Designing a minibinder against RecX

The target is the regulatory protein RecX from Cellulomonadaceae.

Target sequence: MTRDAARGRSSADQGPVDGPEAEAVARAVVLRLLAAAPRSRQQLAEALARRDVPQATADAVLDRFTEVGLIDDGEYARMLVRSKHESRGLARRGLAAELRRRGVGEHDAQTALDELDPEDEAATARRLLDKRWESLRGVAPEVRARRVMGTLGRKGYPPGLVARLVRERMDADGHEPWDSGVADVE

Starting binder: SKFNYKVDYTKDENGEIIAYVVEVDPGVTVVIFPAHKIEKDGKLYQQFILLFINEKGEADVAPVLIELD

Backbone model:
């Protein structure tokens, strides 16, 4: 009934060609990567492209893995948000940048970010500020405030929140109000 | 019922097991890849990725999640 196409075989150690061999190679690469860690679809597509897997073959394999739930960018996004907020203290804006860098679509990224509780975000900001503030014991107060604001800014915390937390900490330590350019905004 | 499948395995260059190979019927193979753990709804799971190969060499995949206590 079905007749096998004539099999062309290039020399050993050549990259994958179209057809069943290319699909088997693609599947093996994706399986190995997923076994090791959660991956976005884009990360897997890039890995297949680096191994010269034809795009049509890569798409077919990635589509099947997505259909059966082995690839799920929504789940990937949720795990990334939780992991990076807990381990590195990234706030919403920093987490959004991480998700974009890994190729997560806007809908999946937004959904995952909406699960981040603002109260947890603020509590993490306070903990990071206190830890960084203590590590700068002995530094002039104005320099100390500037460095702490830089640290939290790079993690993606809103500038208004950061400025308020720094002002509160300086007041608690009995320092003169720091002029950050936002000190008089209410 | 009592089913005792012969389980073979494959290893990487460092001797770490990367998959288990089980022939479940004549010419039908399941390759089982242990994968990373997943947390869902406050519970921790061990994920396995199954690769099914039929007697014609056609392949398909599926996940399996086993809850860890």
């Amino acid at each position: 009934m079905t007749r096998d196409a004539a099999r062309g075989r290039s020399s050993a150690d050549q990259g994958p060609v179209d057809g069943p061999e290319a699909e088997a190679v693609a599947r093996a690469v994706v399986l190995r990567l997923l076994a090791a860690a959660p991956r976005s679809r884009q990360q897997l597509a890039e890995a297949l492209a680096r191994r010269d897997v034809p795009q049509a073959t890569a798409d077919a394999v990635l589509d099947r893995f997505t259909e059966v739930g082995l690839i799920d960018d929504g789940e990937y996004a949720r795990m990334l948000v939780r992991s990076k907020h807990e381990s590195r203290g990234l706030a919403r804006r920093g987490l959004a940048a991480e998700l974009r860098r890994r190729g997560v679509g806007e809908h999946d990224a937004q959904t995952a970010l909406d699960e981040l509780d603002p109260e947890d975000e603020a509590a993490t900001a306070r903990r990071l500020l206190d830890k960084r503030w203590e590590s700068l014991r002995g530094v002039a107060p104005e320099v100390r405030a500037r460095r702490v604001m830089g640290t939290l800014g790079r993690k993606g915390y809103p500038p208004g929140l950061v400025a308020r937390l720094v002002r509160e900490r300086m007041d608690a330590d009995g320092h003169e109000p720091w002029d950050s350019g936002v000190a008089d905004v209410e | 019922s009592k089913f005792n499948y012969k389980v073979d395995y494959t290893k990487d260059e460092n001797g770490e097991i990367i998959a288990y190979v089980v022939e479940v019927d004549p010419g039908v193979t399941v390759v089982i890849f242990p994968a990373h753990k997943i947390e869902k709804d406050g519970k921790l799971y061990q994920q396995f990725i199954l690769l099914f190969i039929n007697e014609k060499g056609e392949a398909d995949v599926a996940p399996v999640l086993i809850e860890l206590d």

All structures and outcomes here are computed predictions, and none has been confirmed by experiment.

What happens when the binder's glutamate 39 is mutated to isoleucine and glutamate 58 to aspartate?

Prediction: The modelled interface is essentially unchanged, and the starting design remains the incumbent. Glu39 only grazes the target's Arg82, while Ile39 brushes Glu75, Met79 and Arg82. Position 58 makes no lasting contact either way, so little seems to be gained or lost.

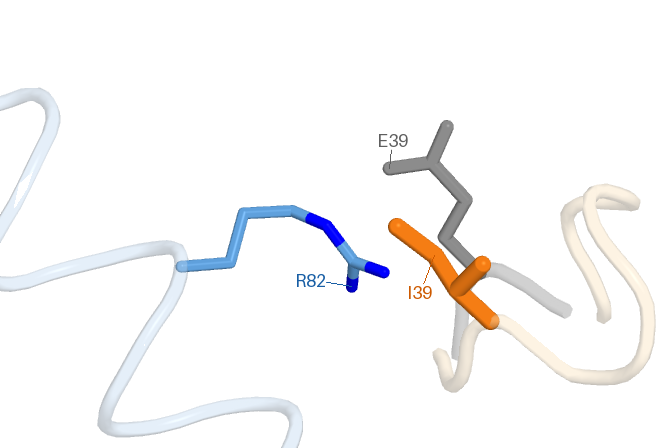
Glutamate 39 to isoleucine near Arg82, with the old side chain gray, the new one orange and target residues blue. The close-ups each come from a single predicted structure, whose polar contacts are dashed; the discussion ignores those that don't recur across predictions.

How does a variant with glutamine 47 to histidine and valine 61 to leucine fare?

Prediction: The modelled interface deteriorates sharply, leaving no reliable pose. In the incumbent, Val61 rests against the target's Arg27, Phe65 and Leu70, whereas Gln47 hardly reaches Leu70. The longer leucine may crowd a snug site, though the histidine could also contribute.

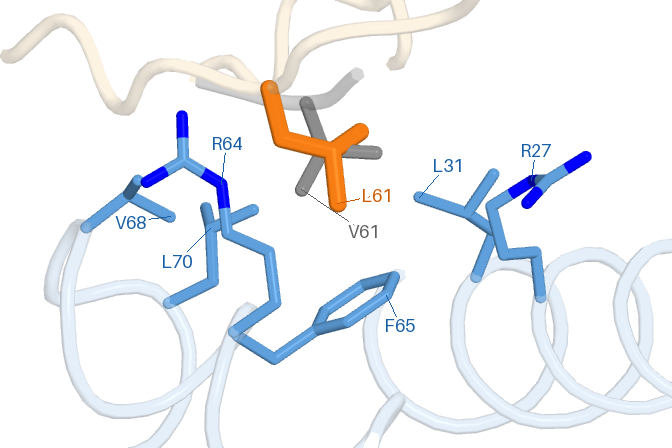
Valine 61 to leucine, with the target's Arg27, Leu31, Arg64, Phe65, Val68 and Leu70.

What does aspartate 60 to alanine do alone?

Prediction: The modelled interface deteriorates severely, and the binder cannot be placed with confidence. Asp60, on the fifth strand, forms a salt bridge with Arg64 on a target helix. Alanine has no charge to offer, which suggests that this pairing anchors the binder.

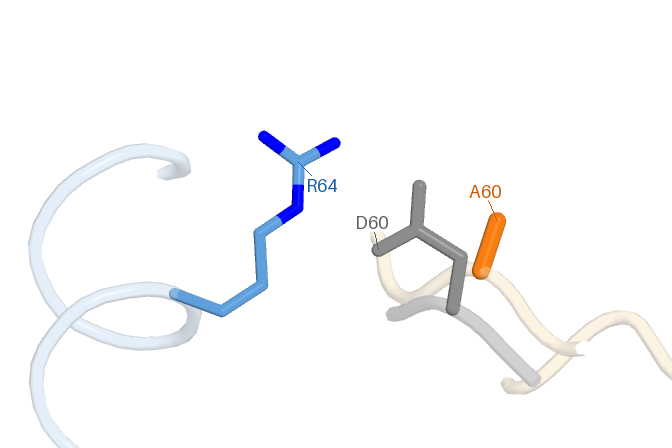
Aspartate 60 to alanine, overlaid on the incumbent's pose beside the target's Arg64.

Suppose glutamine 47 becomes arginine and isoleucine 49 becomes tryptophan. What follows?

Prediction: A large deterioration of the modelled interface follows, with no dependable pose. Ile49, on the fourth strand, sits against a hydrophobic patch made of the target's Leu31, Leu34 and Leu70. Tryptophan may be too bulky there, but its effect cannot be separated from the arginine's.

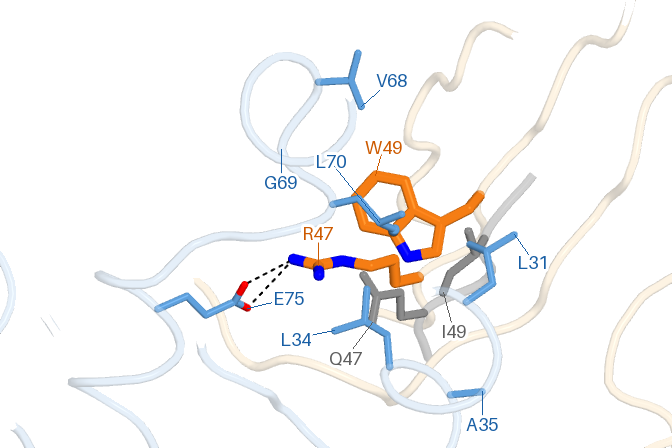
Isoleucine 49 to tryptophan and glutamine 47 to arginine, with target residues including Leu31, Leu34, Leu70 and Glu75.

What about isoleucine 49 to valine with aspartate 60 to proline?

Prediction: The modelled interface deteriorates heavily, and the pose becomes uncertain. Valine offers the target's leucines one carbon fewer. Proline cannot pair with its Arg64 and fits poorly in most strands. Since losing Asp60 is already damaging alone, this variant says little about valine.

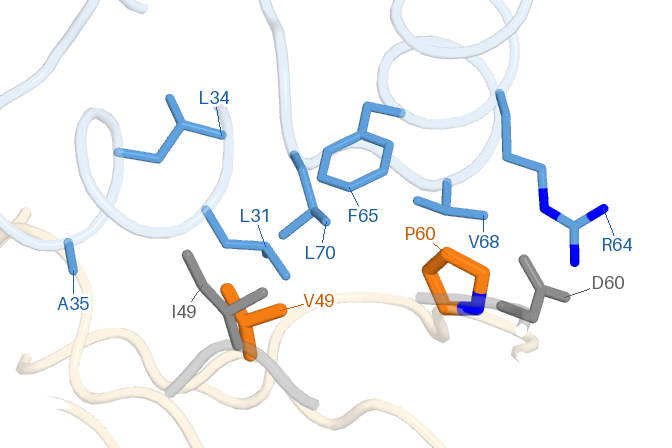
Isoleucine 49 to valine and aspartate 60 to proline, with target residues including Leu31, Leu34, Arg64 and Leu70.

How do isoleucine 38 to valine and leucine 51 to isoleucine affect the complex?

Prediction: The modelled interface deteriorates, and no trustworthy pose emerges. Ile38 lightly touches the target's Glu75, and Leu51 skims Arg27 and Leu31. Such faint contacts do not explain the cost of two conservative mutations.

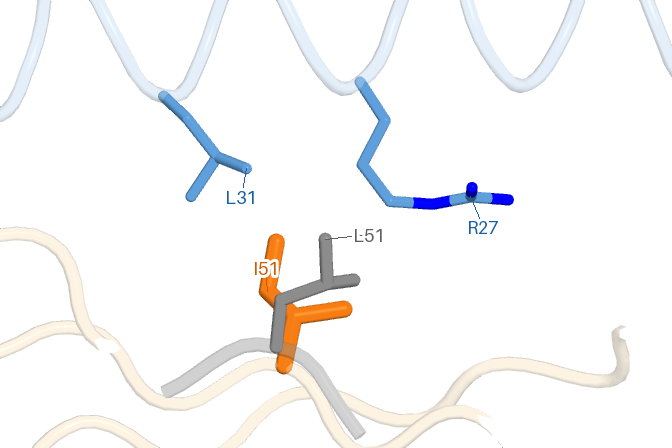
Leucine 51 to isoleucine, overlaid on the incumbent's pose near the target's Arg27 and Leu31.

What comes of isoleucine 38 to leucine plus aspartate 60 to asparagine?

Prediction: The modelled interface deteriorates greatly, without a settled pose. Position 38 has only a marginal contact with the target's Glu75 to lose. Asparagine keeps aspartate's size but not its charge, so, with allowance for the second mutation, the target's Arg64 appears to need an acidic partner.

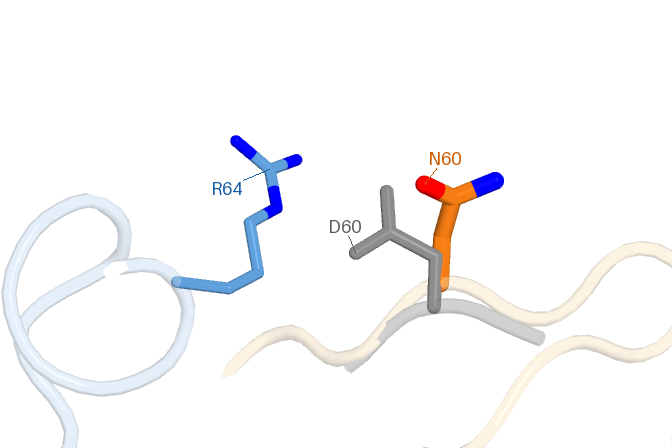
Aspartate 60 to asparagine, overlaid on the incumbent's pose beside the target's Arg64.

What if alanine 59 becomes methionine and alanine 62 becomes arginine?

Prediction: There is a steep deterioration in the modelled interface, and the binder's placement is unreliable. Ala59 lies against the target's Arg27, and Ala62 just reaches Val68 and Leu70. Either long replacement might obstruct the fifth strand's close approach.

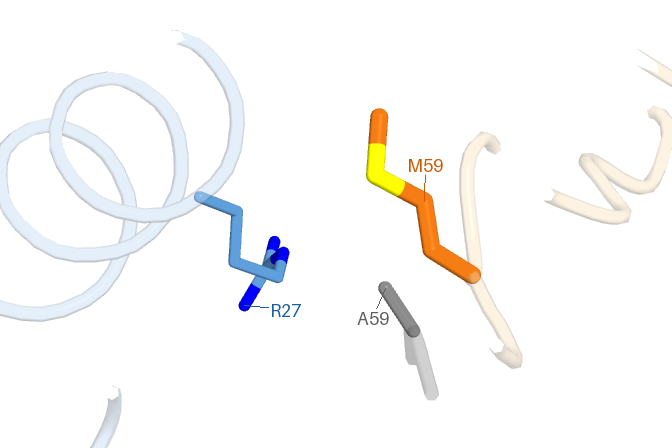
Alanine 59 to methionine beside the target's Arg27.

What is the effect of phenylalanine 52 to leucine?

Prediction: The modelled interface improves, and this variant becomes the incumbent. Neither side chain keeps contact with the target, so contacts do not explain the gain. Leucine may change the binder's own packing around the fourth strand.

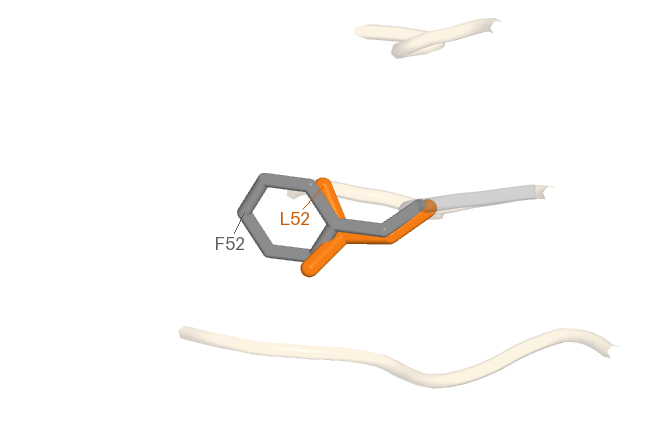
Phenylalanine 52 to leucine, with no target residue close enough to draw.

With Leu52 in place, how do tyrosine 9 to lysine and alanine 59 to valine fare?

Prediction: The modelled interface deteriorates drastically, and no firm pose is found. Tyr9, on the first strand, has no stable target contact but may support the fold. Valine adds branching where Ala59 meets the target's Arg27. Either mutation could be responsible.

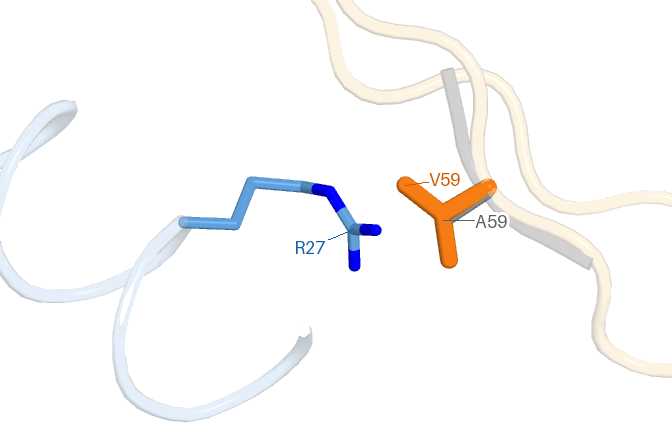
Alanine 59 to valine, overlaid on the incumbent's pose beside the target's Arg27.

What happens when valine 31 to isoleucine accompanies alanine 59 to valine?

Prediction: The modelled interface deteriorates. Binder position 31 makes no steady target contact before or after. Val59 still meets the target's Arg27, but the binder's Leu51 and Val61 lose that residue, and the binder's Ala35 parts from the target's Ala35.

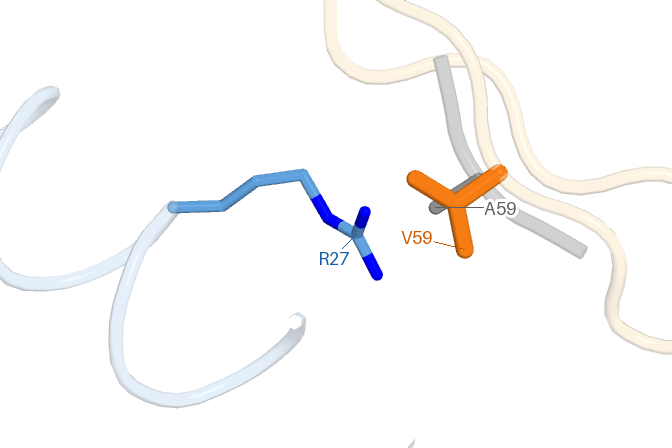
Alanine 59 to valine next to the target's Arg27.

And when lysine 2 to aspartate accompanies alanine 59 to valine?

Prediction: Again the modelled interface deteriorates. Position 2, in a loop, does not engage the target. Val59 keeps Arg27, yet the same contacts disappear, despite the binder's His36 gaining packing and a backbone hydrogen bond with the target's Leu34. The repeated pattern suggests that valine disturbs the fit around Arg27, although it is never tested alone.

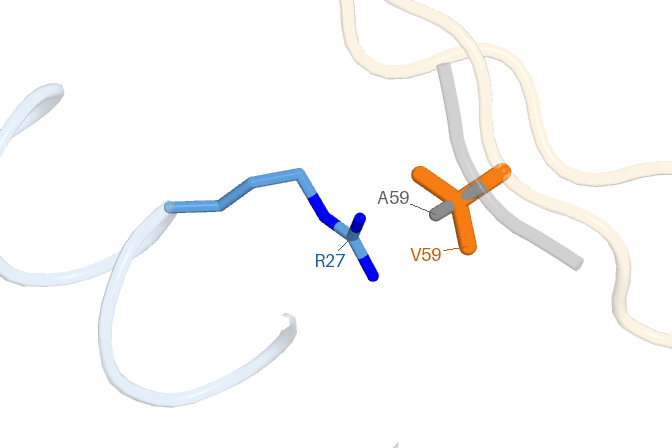
Alanine 59 to valine, shown with the target's Arg27.

What results from the binder's alanine 35 to glutamate and aspartate 60 to threonine?

Prediction: The modelled interface deteriorates badly, and the pose is left in doubt. Glutamate puts a charge where the binder's alanine meets the target's nonpolar Ala35, while threonine gives up the salt bridge to Arg64. The latter could account for the result by itself.

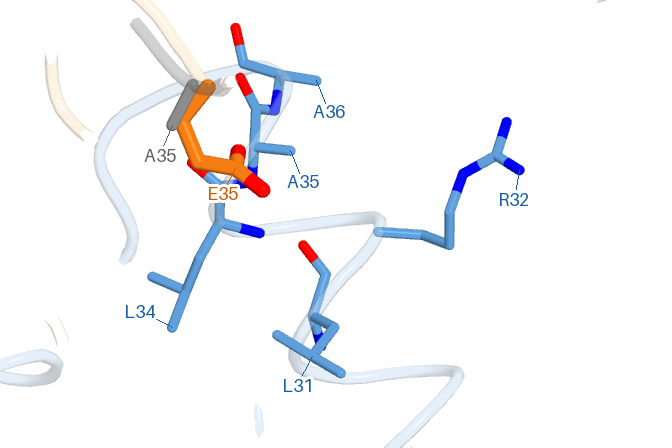
Alanine 35 to glutamate, overlaid on the incumbent's pose with the target's Leu31, Arg32, Leu34, Ala35 and Ala36.

How does the complex respond to leucine 51 to glutamate and proline 63 to asparagine?

Prediction: The modelled interface improves, and both mutations enter the incumbent. Glu51 keeps the packing that Leu51 now makes on the target's Arg27 and Leu31, and adds a salt bridge to Arg27. Pro63 lies against the target's Val68 and Leu70; Asn63 instead meets Gly69 and Leu70 and hydrogen bonds to the Gly69 backbone in that loop.

Elsewhere, the binder's Ile18 gains contact with the target's Arg32, and Phe33 with its Ala35, while His36 loses a backbone hydrogen bond to that alanine. Both new polar pairings plausibly help, but neither is isolated.

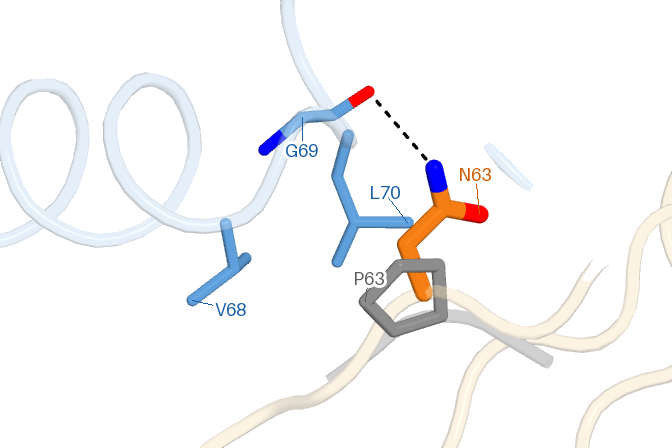
Proline 63 to asparagine, with the target's Val68, Gly69 and Leu70.

What does proline 26 to glutamate do?

Prediction: The modelled interface holds about level, and the mutation is not kept. This binder loop position has no persistent target contact with either residue, so the new charge apparently finds no partner.

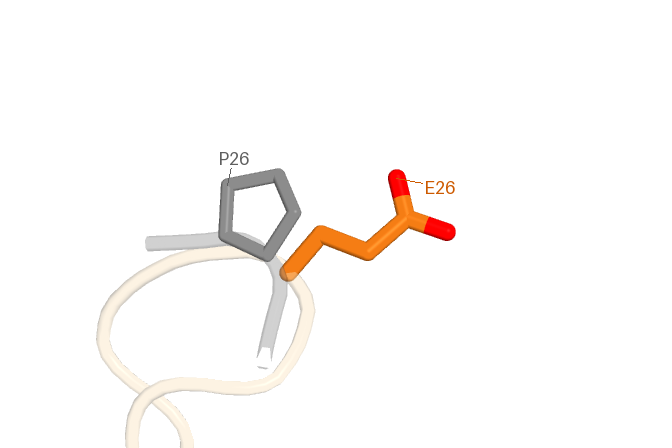
Proline 26 to glutamate, with no target residue near enough to draw.

What follows from histidine 36 to valine with glutamate 39 to proline?

Prediction: An improvement in the modelled interface makes this variant the incumbent. On the third strand, Val36 retains histidine's contacts with the target's loop residues Ala37 and Pro38. Glu39, by now salt-bridged to the target's Arg82, gives way to a proline resting on Met79. The contacts gained by the binder's Ile18 and Phe33 lapse. Compact nonpolar side chains may suit these nonpolar partners, though the credit cannot be divided.

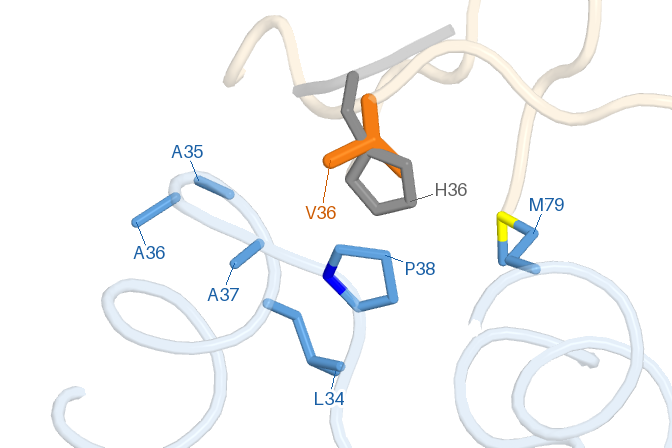
Histidine 36 to valine, with target residues including Ala37, Pro38 and Met79.

How do serine 1 to tryptophan and isoleucine 49 to phenylalanine fare?

Prediction: The modelled interface deteriorates, so the incumbent stands. Trp1 loses serine's glancing contact with the target's Arg64. Phe49 keeps the three leucines and adds the target's Ala35, to which the binder's Val36 gains a backbone hydrogen bond. However, the binder's Val61 trades Arg27 for Leu31. The ring may shift the fit, although the tryptophan's role is unresolved.

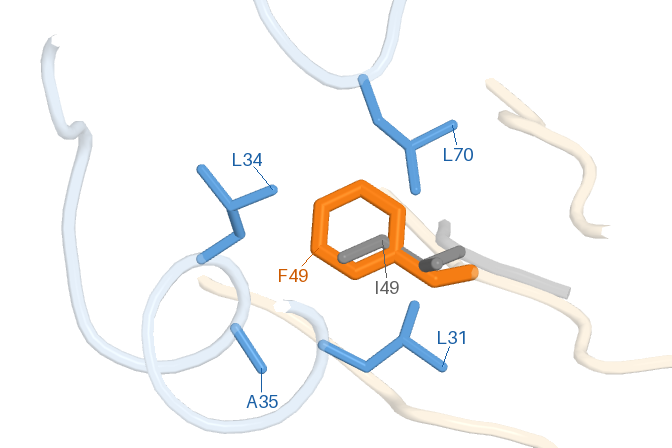
Isoleucine 49 to phenylalanine, with the target's Leu31, Leu34, Ala35 and Leu70.

The best design overall carries histidine 36 to valine, glutamate 39 to proline, leucine 51 to glutamate, phenylalanine 52 to leucine and proline 63 to asparagine. Its modelled interface is confident and greatly improved over the start.

Final binder: SKFNYKVDYTKDENGEIIAYVVEVDPGVTVVIFPAVKIPKDGKLYQQFILELINEKGEADVANVLIELD

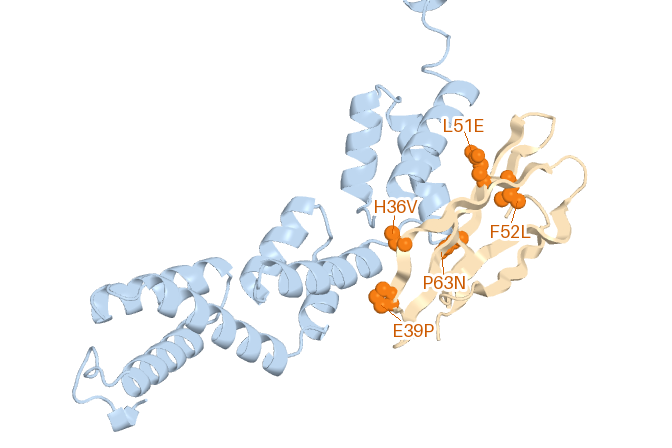
The final complex, with the target pale blue, the binder pale orange and side chains that differ from the start as orange spheres.

What does this target want from a binder? The predictions favor a hydrophobic center, with the binder's Phe33, Ile49 and Val61 covering the target's Leu31, Leu34, Phe65 and Leu70. Around it they favor acidic partners for target arginines: Asp60 for Arg64, the best-supported requirement, and Glu51 for Arg27. The binder's Asn63 bonds to the target's Gly69 backbone, and Lys40 pairs with Glu75, which Ile38 also touches. Compact nonpolar residues at binder positions 35, 36 and 39 meet the target's Ala35, Ala37, Pro38 and Met79, and Leu52 helps without a steady contact.

The predictions argue against removing the charge at binder position 60. More tentatively, since these mutations always come in pairs, they disfavor aromatic rings at 49 and anything larger than alanine at 59 or valine at 61.